Side-chain swaps in a nanobody directed at ribosomal protein bS20

The target is the small ribosomal subunit protein bS20 from Bacillota.

Target sequence: MAKSKTPAKRARRAEANRLRNKAYKSKLKTAIKNYENAIIAEDLDTASNKLLQVTSLLDRSITKGILHKNNVARKKSALSKKLNSISQ

Starting nanobody sequence: EVQLLESGGGEVQPGGSLRLSCAASGFTVGDNDMHWYRQAPGKQREWVSTIFSNGFILYASSVKGRFTISRDNAKNTLYLQMSSLRAEDTAVYYCAKTGPDSDDPEPAYYWGQGTLVTVKP

The predicted pose of the binder on its target:
Amino acid sequence: MAKSKTPAKRARRAEANRLRNKAYKSKLKTAIKNYENAIIAEDLDTASNKLLQVTSLLDRSITKGILHKNNVARKKSALSKKLNSISQ
Amino acid sequence: EVQLLESGGGEVQPGGSLRLSCAASGFTVGDNDMHWYRQAPGKQREWVSTIFSNGFILYASSVKGRFTISRDNAKNTLYLQMSSLRAEDTAVYYCAKTGPDSDDPEPAYYWGQGTLVTVKP
């Protein structure tokens, strides 16, 4: 009988996608927090490395359909300004 | 198709200068985050500098004040001006583009073939 297979397969796929997106947003939030902690510590080398990690995660989020292109551009600009404010 | 073609490498004396170029095709340099990396023999690939699409620039501490990243959007080309070169700057230099793509924990990069810079001892 295929009656429970197709709906159950669709439900499992939807739940797997939701968990993956939630895990990705959590990873992004953690990466931003680590970057902001490096900013607070005025540790320019660590902040620079963390910014590279955060911007990579932000760019990937567009392809994953998690964040919009305009949202990512605005976030990258805001994060860059924080680093610029402590480096000059 | 994304392509990155580095050029401008060669041999220099300590204290010398070189300008590396990276001709890009298949995307617009000014709309992307662009990077320089290098790999010395027997060592891991090392980040050198980044210019973000919004124009913000980062340098590794080992090259800050000696290297200058820039881009020419009309020529779709990324540059690295290197000055005050030292023996430890000897490496193959790679141009890279970050791409939005996968769930992979590492960033997805598009890489050039590299250009060799040799600073004589």

All structures and binding outcomes described here are computed predictions, and none has been measured.

1. The swap T50I, in the nanobody's CDR2, is expected to reduce affinity. In the starting design, which serves as the parent sequence, T50 rests against target L52, whereas the isoleucine variant cannot be placed reliably on the target. A more hydrophobic residue might seem suited to a leucine neighbour, but this site may lack room for it or may depend on the threonine hydroxyl. T50 is kept.

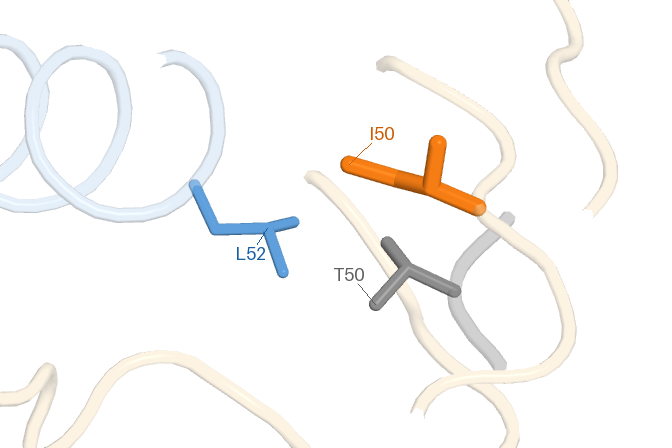
Close-up of T50I beside target L52, with the old side chain in gray, the new one in orange and the target residue in blue. Each close-up shows one of several predicted models, with close polar atoms joined by dashes; the text counts only contacts that most of the models share.

2. With D103G, in CDR3, predicted binding is essentially unchanged. The aspartate forms a salt bridge with target K64, while glycine has no lasting contact, and binder P107 also loses its packing against target S56. Neither interaction appears essential, perhaps because the loop can adjust to their loss. The parent sequence stays as it is.

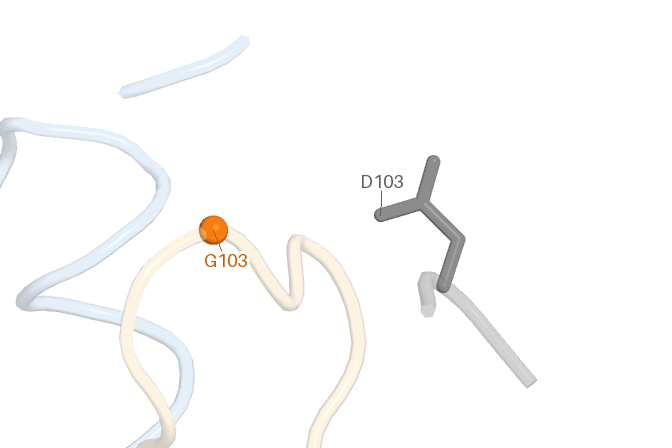
Close-up of D103G, with the old binder superimposed on the new pose.

3. The candidate carrying D33W, in CDR1, is expected to be a weaker binder. D33 lies near the like charge of target D59 but also forms a salt bridge with target K76. Tryptophan removes both the repulsion and the attraction, and the modelled complex becomes uncertain. The lost bridge, the bulk of the indole ring or both probably outweigh any relief, and D33 is retained.

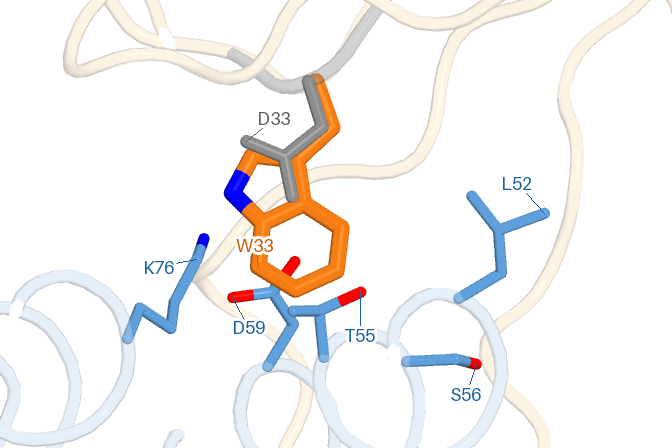
D33W superimposed on the earlier design's pose, with target L52, T55, S56, D59 and K76.

4. L58M, in CDR2, is expected to enhance affinity greatly. Leucine packs against target S48 and L83, and methionine keeps both partners while also reaching target L52. Its flexible, unbranched chain may settle into this largely hydrophobic helical surface more comfortably than leucine does. Elsewhere, binder D101 gains a salt bridge with target K64 and binder P107 comes to rest on target L52, so the benefit need not be wholly local. This candidate becomes the parent sequence.

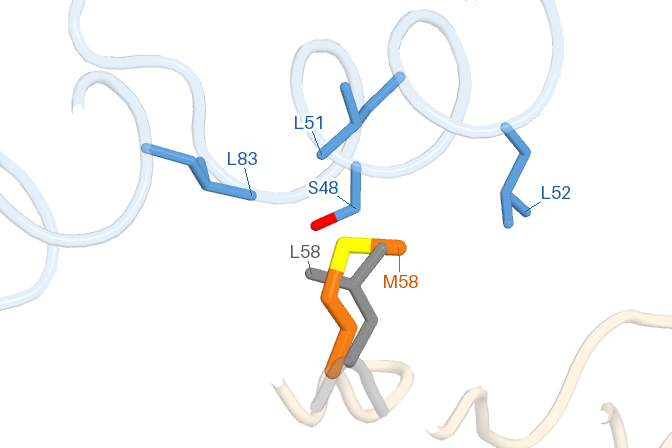
L58M among target S48, L51, L52 and L83.

5. Predicted binding is sharply reduced by M58Y + D104R, in CDR2 and CDR3. In the parent sequence, M58 contacts target S48, L52 and L83, and D104 makes a backbone hydrogen bond with target R60. The variant has no dependable binding geometry. Tyrosine may be too large for the methionine site, and arginine may be repelled by target R60, but the two effects cannot be separated. Neither swap is carried forward.

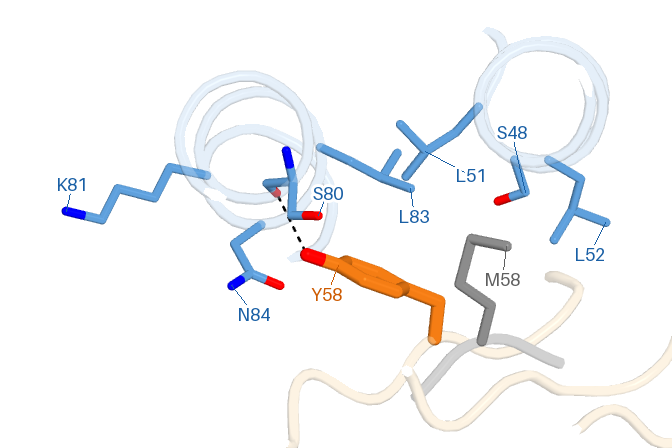
M58Y with surrounding target residues, including S48, L51, L52 and L83.

6. E106T, in CDR3, leaves predicted affinity about where it is. The glutamate hydrogen-bonds to target Q53, whereas the shorter threonine only grazes target R60. Surface hydrogen bonds compete with water and often give little net benefit, which may explain why this one is dispensable. The parent sequence keeps E106.

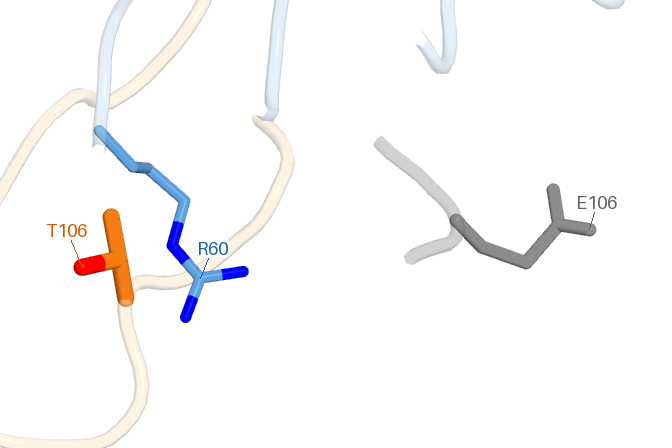
E106T near target R60, with the old binder superimposed on the new pose.

7. The CDR2 swap N54S is expected to have no appreciable effect on affinity. Asparagine makes only marginal contact with target S77 and S80, and serine has no persistent partner. The position seems to lie at the rim of the interface, where one small polar residue serves as well as the other. The swap is not adopted.

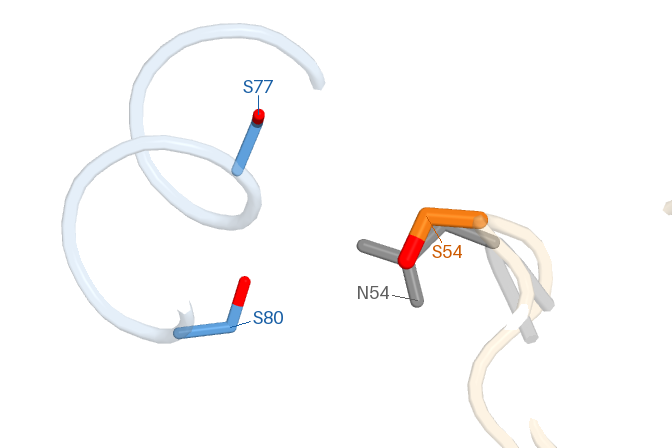
N54S beside target S77 and S80.

8. Combining F56L + P107A gives what is expected to be a much weaker binder. F56, in CDR2, lies against target S80, L83 and N84, while P107, in CDR3, lies against target L52 and Q53. With both side chains made smaller, no convincing complex is predicted. A loss of packing surface in two places is a plausible cause, although the share of each swap is unknown. Both original residues remain.

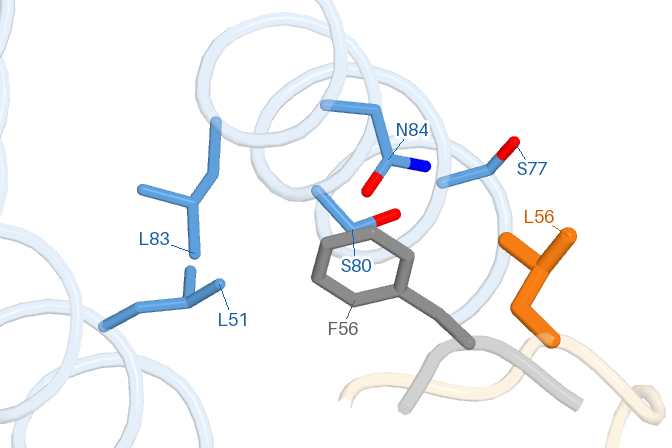
F56L with target L51, S77, S80, L83 and N84.

9. M58S + P100Q is expected to reduce affinity severely. M58 spans target S48, L52 and L83, whereas P100, in CDR3, only brushes target R60. The variant's placement is too uncertain for new contacts to be assigned. Removing methionine's nonpolar surface is the more obvious liability, but replacing proline could also loosen the loop, and this pair alone does not distinguish the two. The parent sequence is retained.

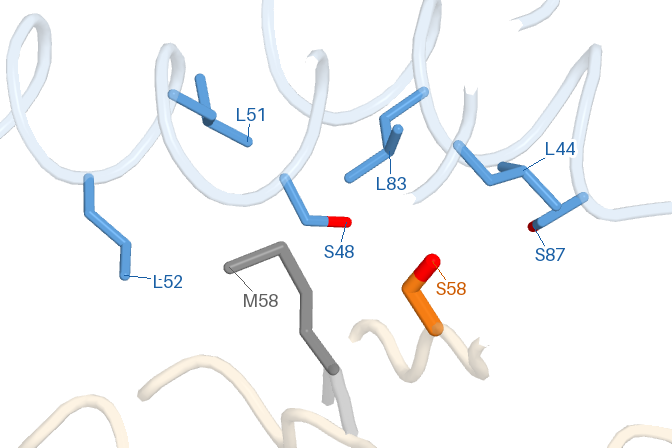
M58S with target L44, S48, L51, L52, L83 and S87.

10. For F56Y + S102T, predicted binding is greatly reduced. F56 covers target S80, L83 and N84, and S102, in CDR3, hydrogen-bonds to target R60 through both backbone and side chain. Each swap adds only a small group, yet no well-defined bound arrangement emerges. The tyrosine hydroxyl may be hard to accommodate against the helix, or the branched threonine may disturb the loop. Neither can be blamed individually, and both are set aside.

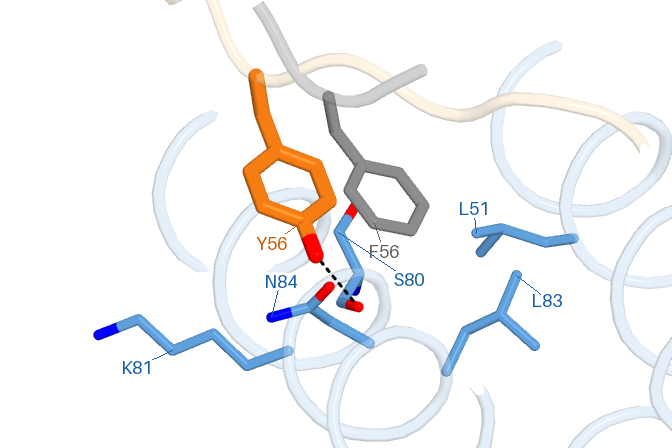
F56Y with target L51, S80, K81, L83 and N84.

11. On its own, M58S is expected to yield a far weaker binder. Methionine's packing against target S48, L52 and L83 gives way to a complex that cannot be modelled with confidence. This swap is therefore sufficient for a large predicted loss without the P100Q of candidate 9, though that does not show P100Q to be harmless. Serine is probably too short and polar for this leucine-rich patch, and M58 stays.

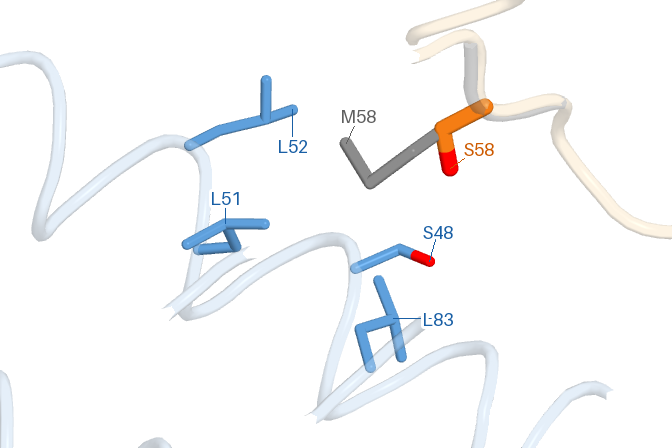
M58S superimposed on the earlier design's pose, with target S48, L51, L52 and L83.

12. Predicted binding is improved by the CDR3 pair T98N + D101Y. Position 98 exchanges a glancing contact with target D59 for an equally light one with target S56. At position 101, aspartate's packing and salt bridge with target K64 are replaced by tyrosine packing against target T63, and binder F52 additionally reaches target L52. The aromatic contact may more than repay the lost charge pair, but the gain can be assigned only to the swaps together. Both enter the parent sequence.

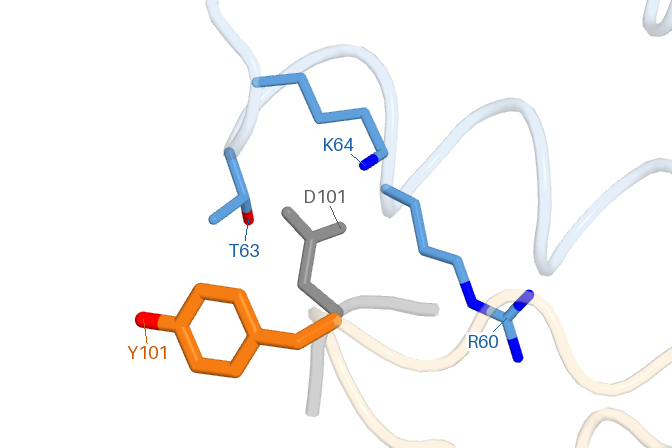
D101Y beside target R60, T63 and K64.

13. A large drop in affinity is predicted for F52R + D104Y. F52, in CDR2, sits on target L51, L52 and T55, while D104 now has only slight contact with target R60. The variant finds no reliable position on the target. Placing a charged arginine against two leucines is likely to be costly, although a contribution from the tyrosine cannot be excluded. Neither swap is kept.

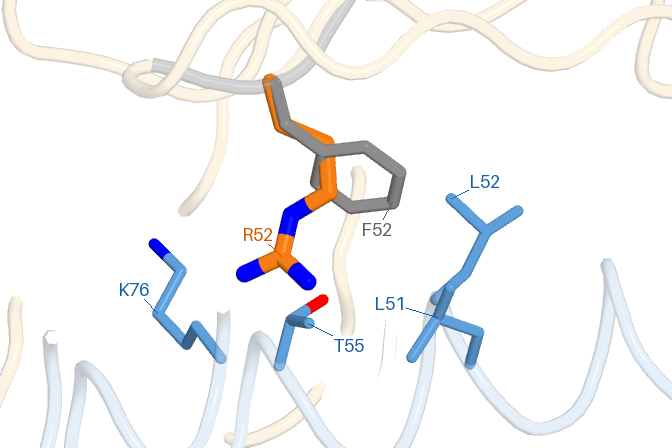
F52R superimposed on the earlier design's pose, with target L51, L52, T55 and K76.

14. P107S is expected to reduce affinity. Proline packs against target L52, whereas serine makes no sustained contact, and binder F52 also loses touch with that leucine. The proline ring offers both a compact nonpolar surface and a constrained backbone, and either could matter at this end of CDR3. The parent sequence keeps P107.

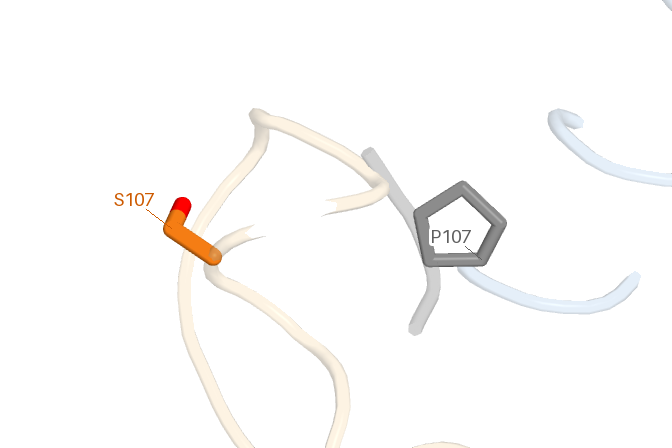
Close-up of P107S, with the old binder superimposed on the new pose.

15. The M58I candidate is expected to bind about as well as the parent sequence. Methionine here contacts target S48, L51, L52 and L83, and isoleucine retains only S48, while binder D103 gains a salt bridge with target K27. That bridge may offset the lost packing, but the contacts do not clearly explain why isoleucine matches methionine when leucine, in an earlier background, does not. M58 is retained.

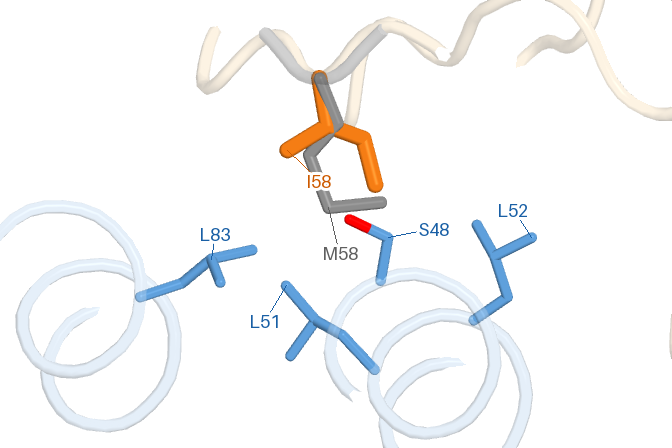
M58I among target S48, L51, L52 and L83.

16. With F52V, predicted binding is reduced. The phenyl ring covers target L51, L52 and T55, whereas valine merely skims target K76, and binder P107 loses its contact with target L52 as well. Hydrophobic character alone thus seems insufficient at position 52, where the reach and broad face of the ring are probably needed. The swap is discarded.

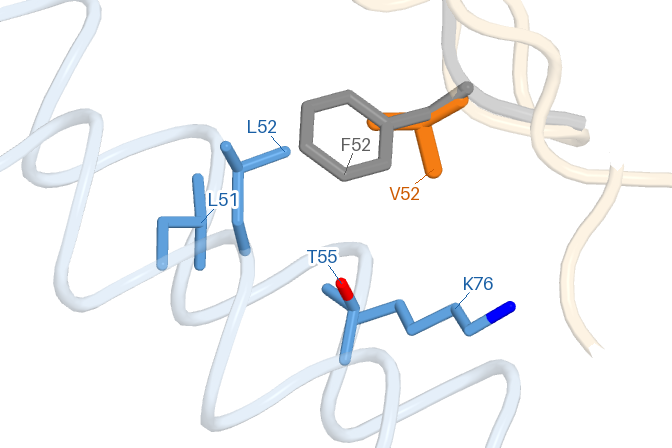
F52V with target L51, L52, T55 and K76.

17. S102A makes little difference to predicted affinity. Serine's backbone hydrogen bond with target R60 gives way to a faint contact between alanine and the same residue. In this background, neither that bond nor the serine hydroxyl appears to contribute much. The result does not settle candidate 10, since threonine adds bulk where alanine removes it. S102 remains.

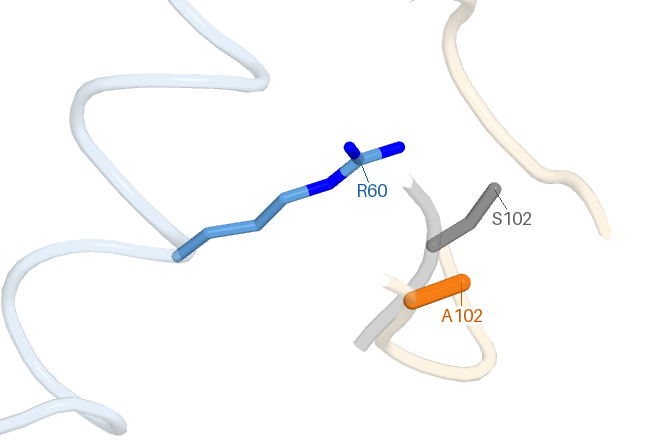
S102A beside target R60.

18. The candidate with P107I is expected to be a weaker binder. Although isoleucine is nonpolar, it does not reproduce proline's packing against target L52 and finds no other stable partner. Taken with P107S, this suggests that the position depends on proline's ring shape or backbone restraint more than on hydrophobicity. The parent sequence is unchanged.

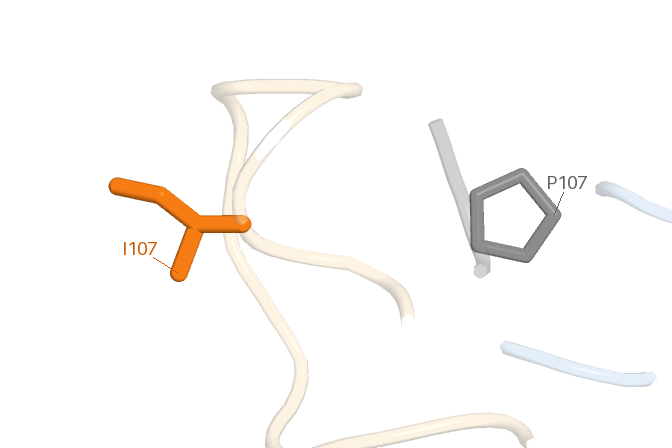
Close-up of P107I, with the old binder superimposed on the new pose.

19. G99N, in CDR3, is expected to enhance affinity. The local contacts do not account for this, since glycine's backbone hydrogen bond with target R60 dwindles to a light touch, and binder F52 also loses target L52. However, binder N98 gains a hydrogen bond to target D59, binder P100 packs against that same aspartate, and binder E106 forms a salt bridge with target K27. Replacing the flexible glycine may favor a loop shape that presents these neighbours better. The swap is carried forward.

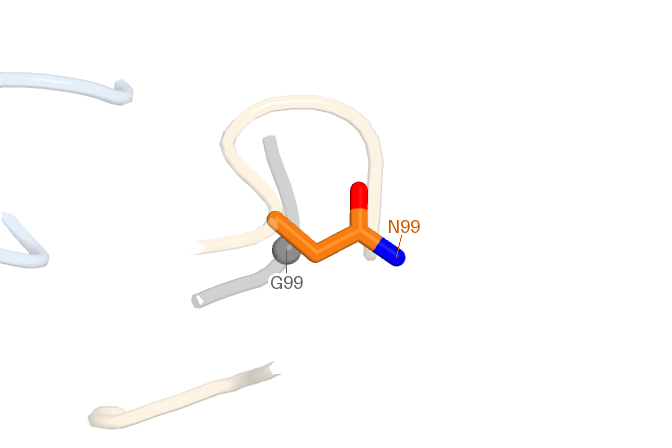
Close-up of G99N in the binder.

The best design overall is candidate 19, which carries L58M + T98N + G99N + D101Y. It is expected to be a much stronger binder than the starting nanobody, and its interface is modelled with confidence.

Final nanobody sequence: EVQLLESGGGEVQPGGSLRLSCAASGFTVGDNDMHWYRQAPGKQREWVSTIFSNGFIMYASSVKGRFTISRDNAKNTLYLQMSSLRAEDTAVYYCAKNNPYSDDPEPAYYWGQGTLVTVKP

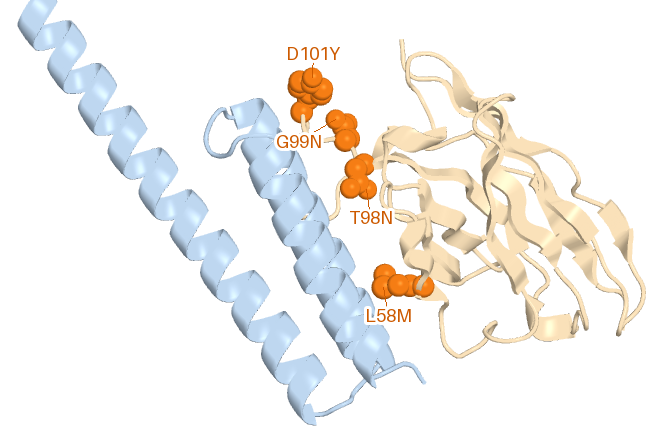
The whole final complex, with the target in pale blue, the binder in pale orange and the side chains that differ from the start as orange spheres.

The predictions favor a binder that covers the target's helical patch around L51, L52 and L83 with closely fitted, largely nonpolar side chains. Binder W47, T50, M58 and P107 converge on target L52, binder F52 lies on target L51 and T55, and binder F56 covers target S80, L83 and N84. Single swaps support methionine at binder position 58, with isoleucine tolerated, along with phenylalanine at 52, threonine at 50 and proline at 107. The case for F56 rests on its contacts and on paired swaps. The framework residues W47 and S61, the latter hydrogen-bonded to target D45, are supported by contacts alone.

Beside this patch, the predictions favor binder D33 paired with target K76, and a CDR3 shaped to follow the more polar surface around target D59, R60 and T63. Asparagine suits binder position 99, in the company of the jointly introduced N98 and Y101, and binder P100 and Y101 both rest on target T63. Binder S102 and D104 make backbone hydrogen bonds with target R60, and binder E106 bridges to target K27 and R60. Several individual polar contacts in this loop seem replaceable, since single swaps at 102, 103 and 106 are neutral in the backgrounds tested.

The changes to avoid, by these predictions, are serine or a return to leucine at binder position 58, a smaller side chain such as valine at 52, the loss of proline at 107, and bulkier residues such as tryptophan at 33 or isoleucine at 50. Across these positions, predicted affinity appears to depend more on how a side chain fits than on how hydrophobic it is.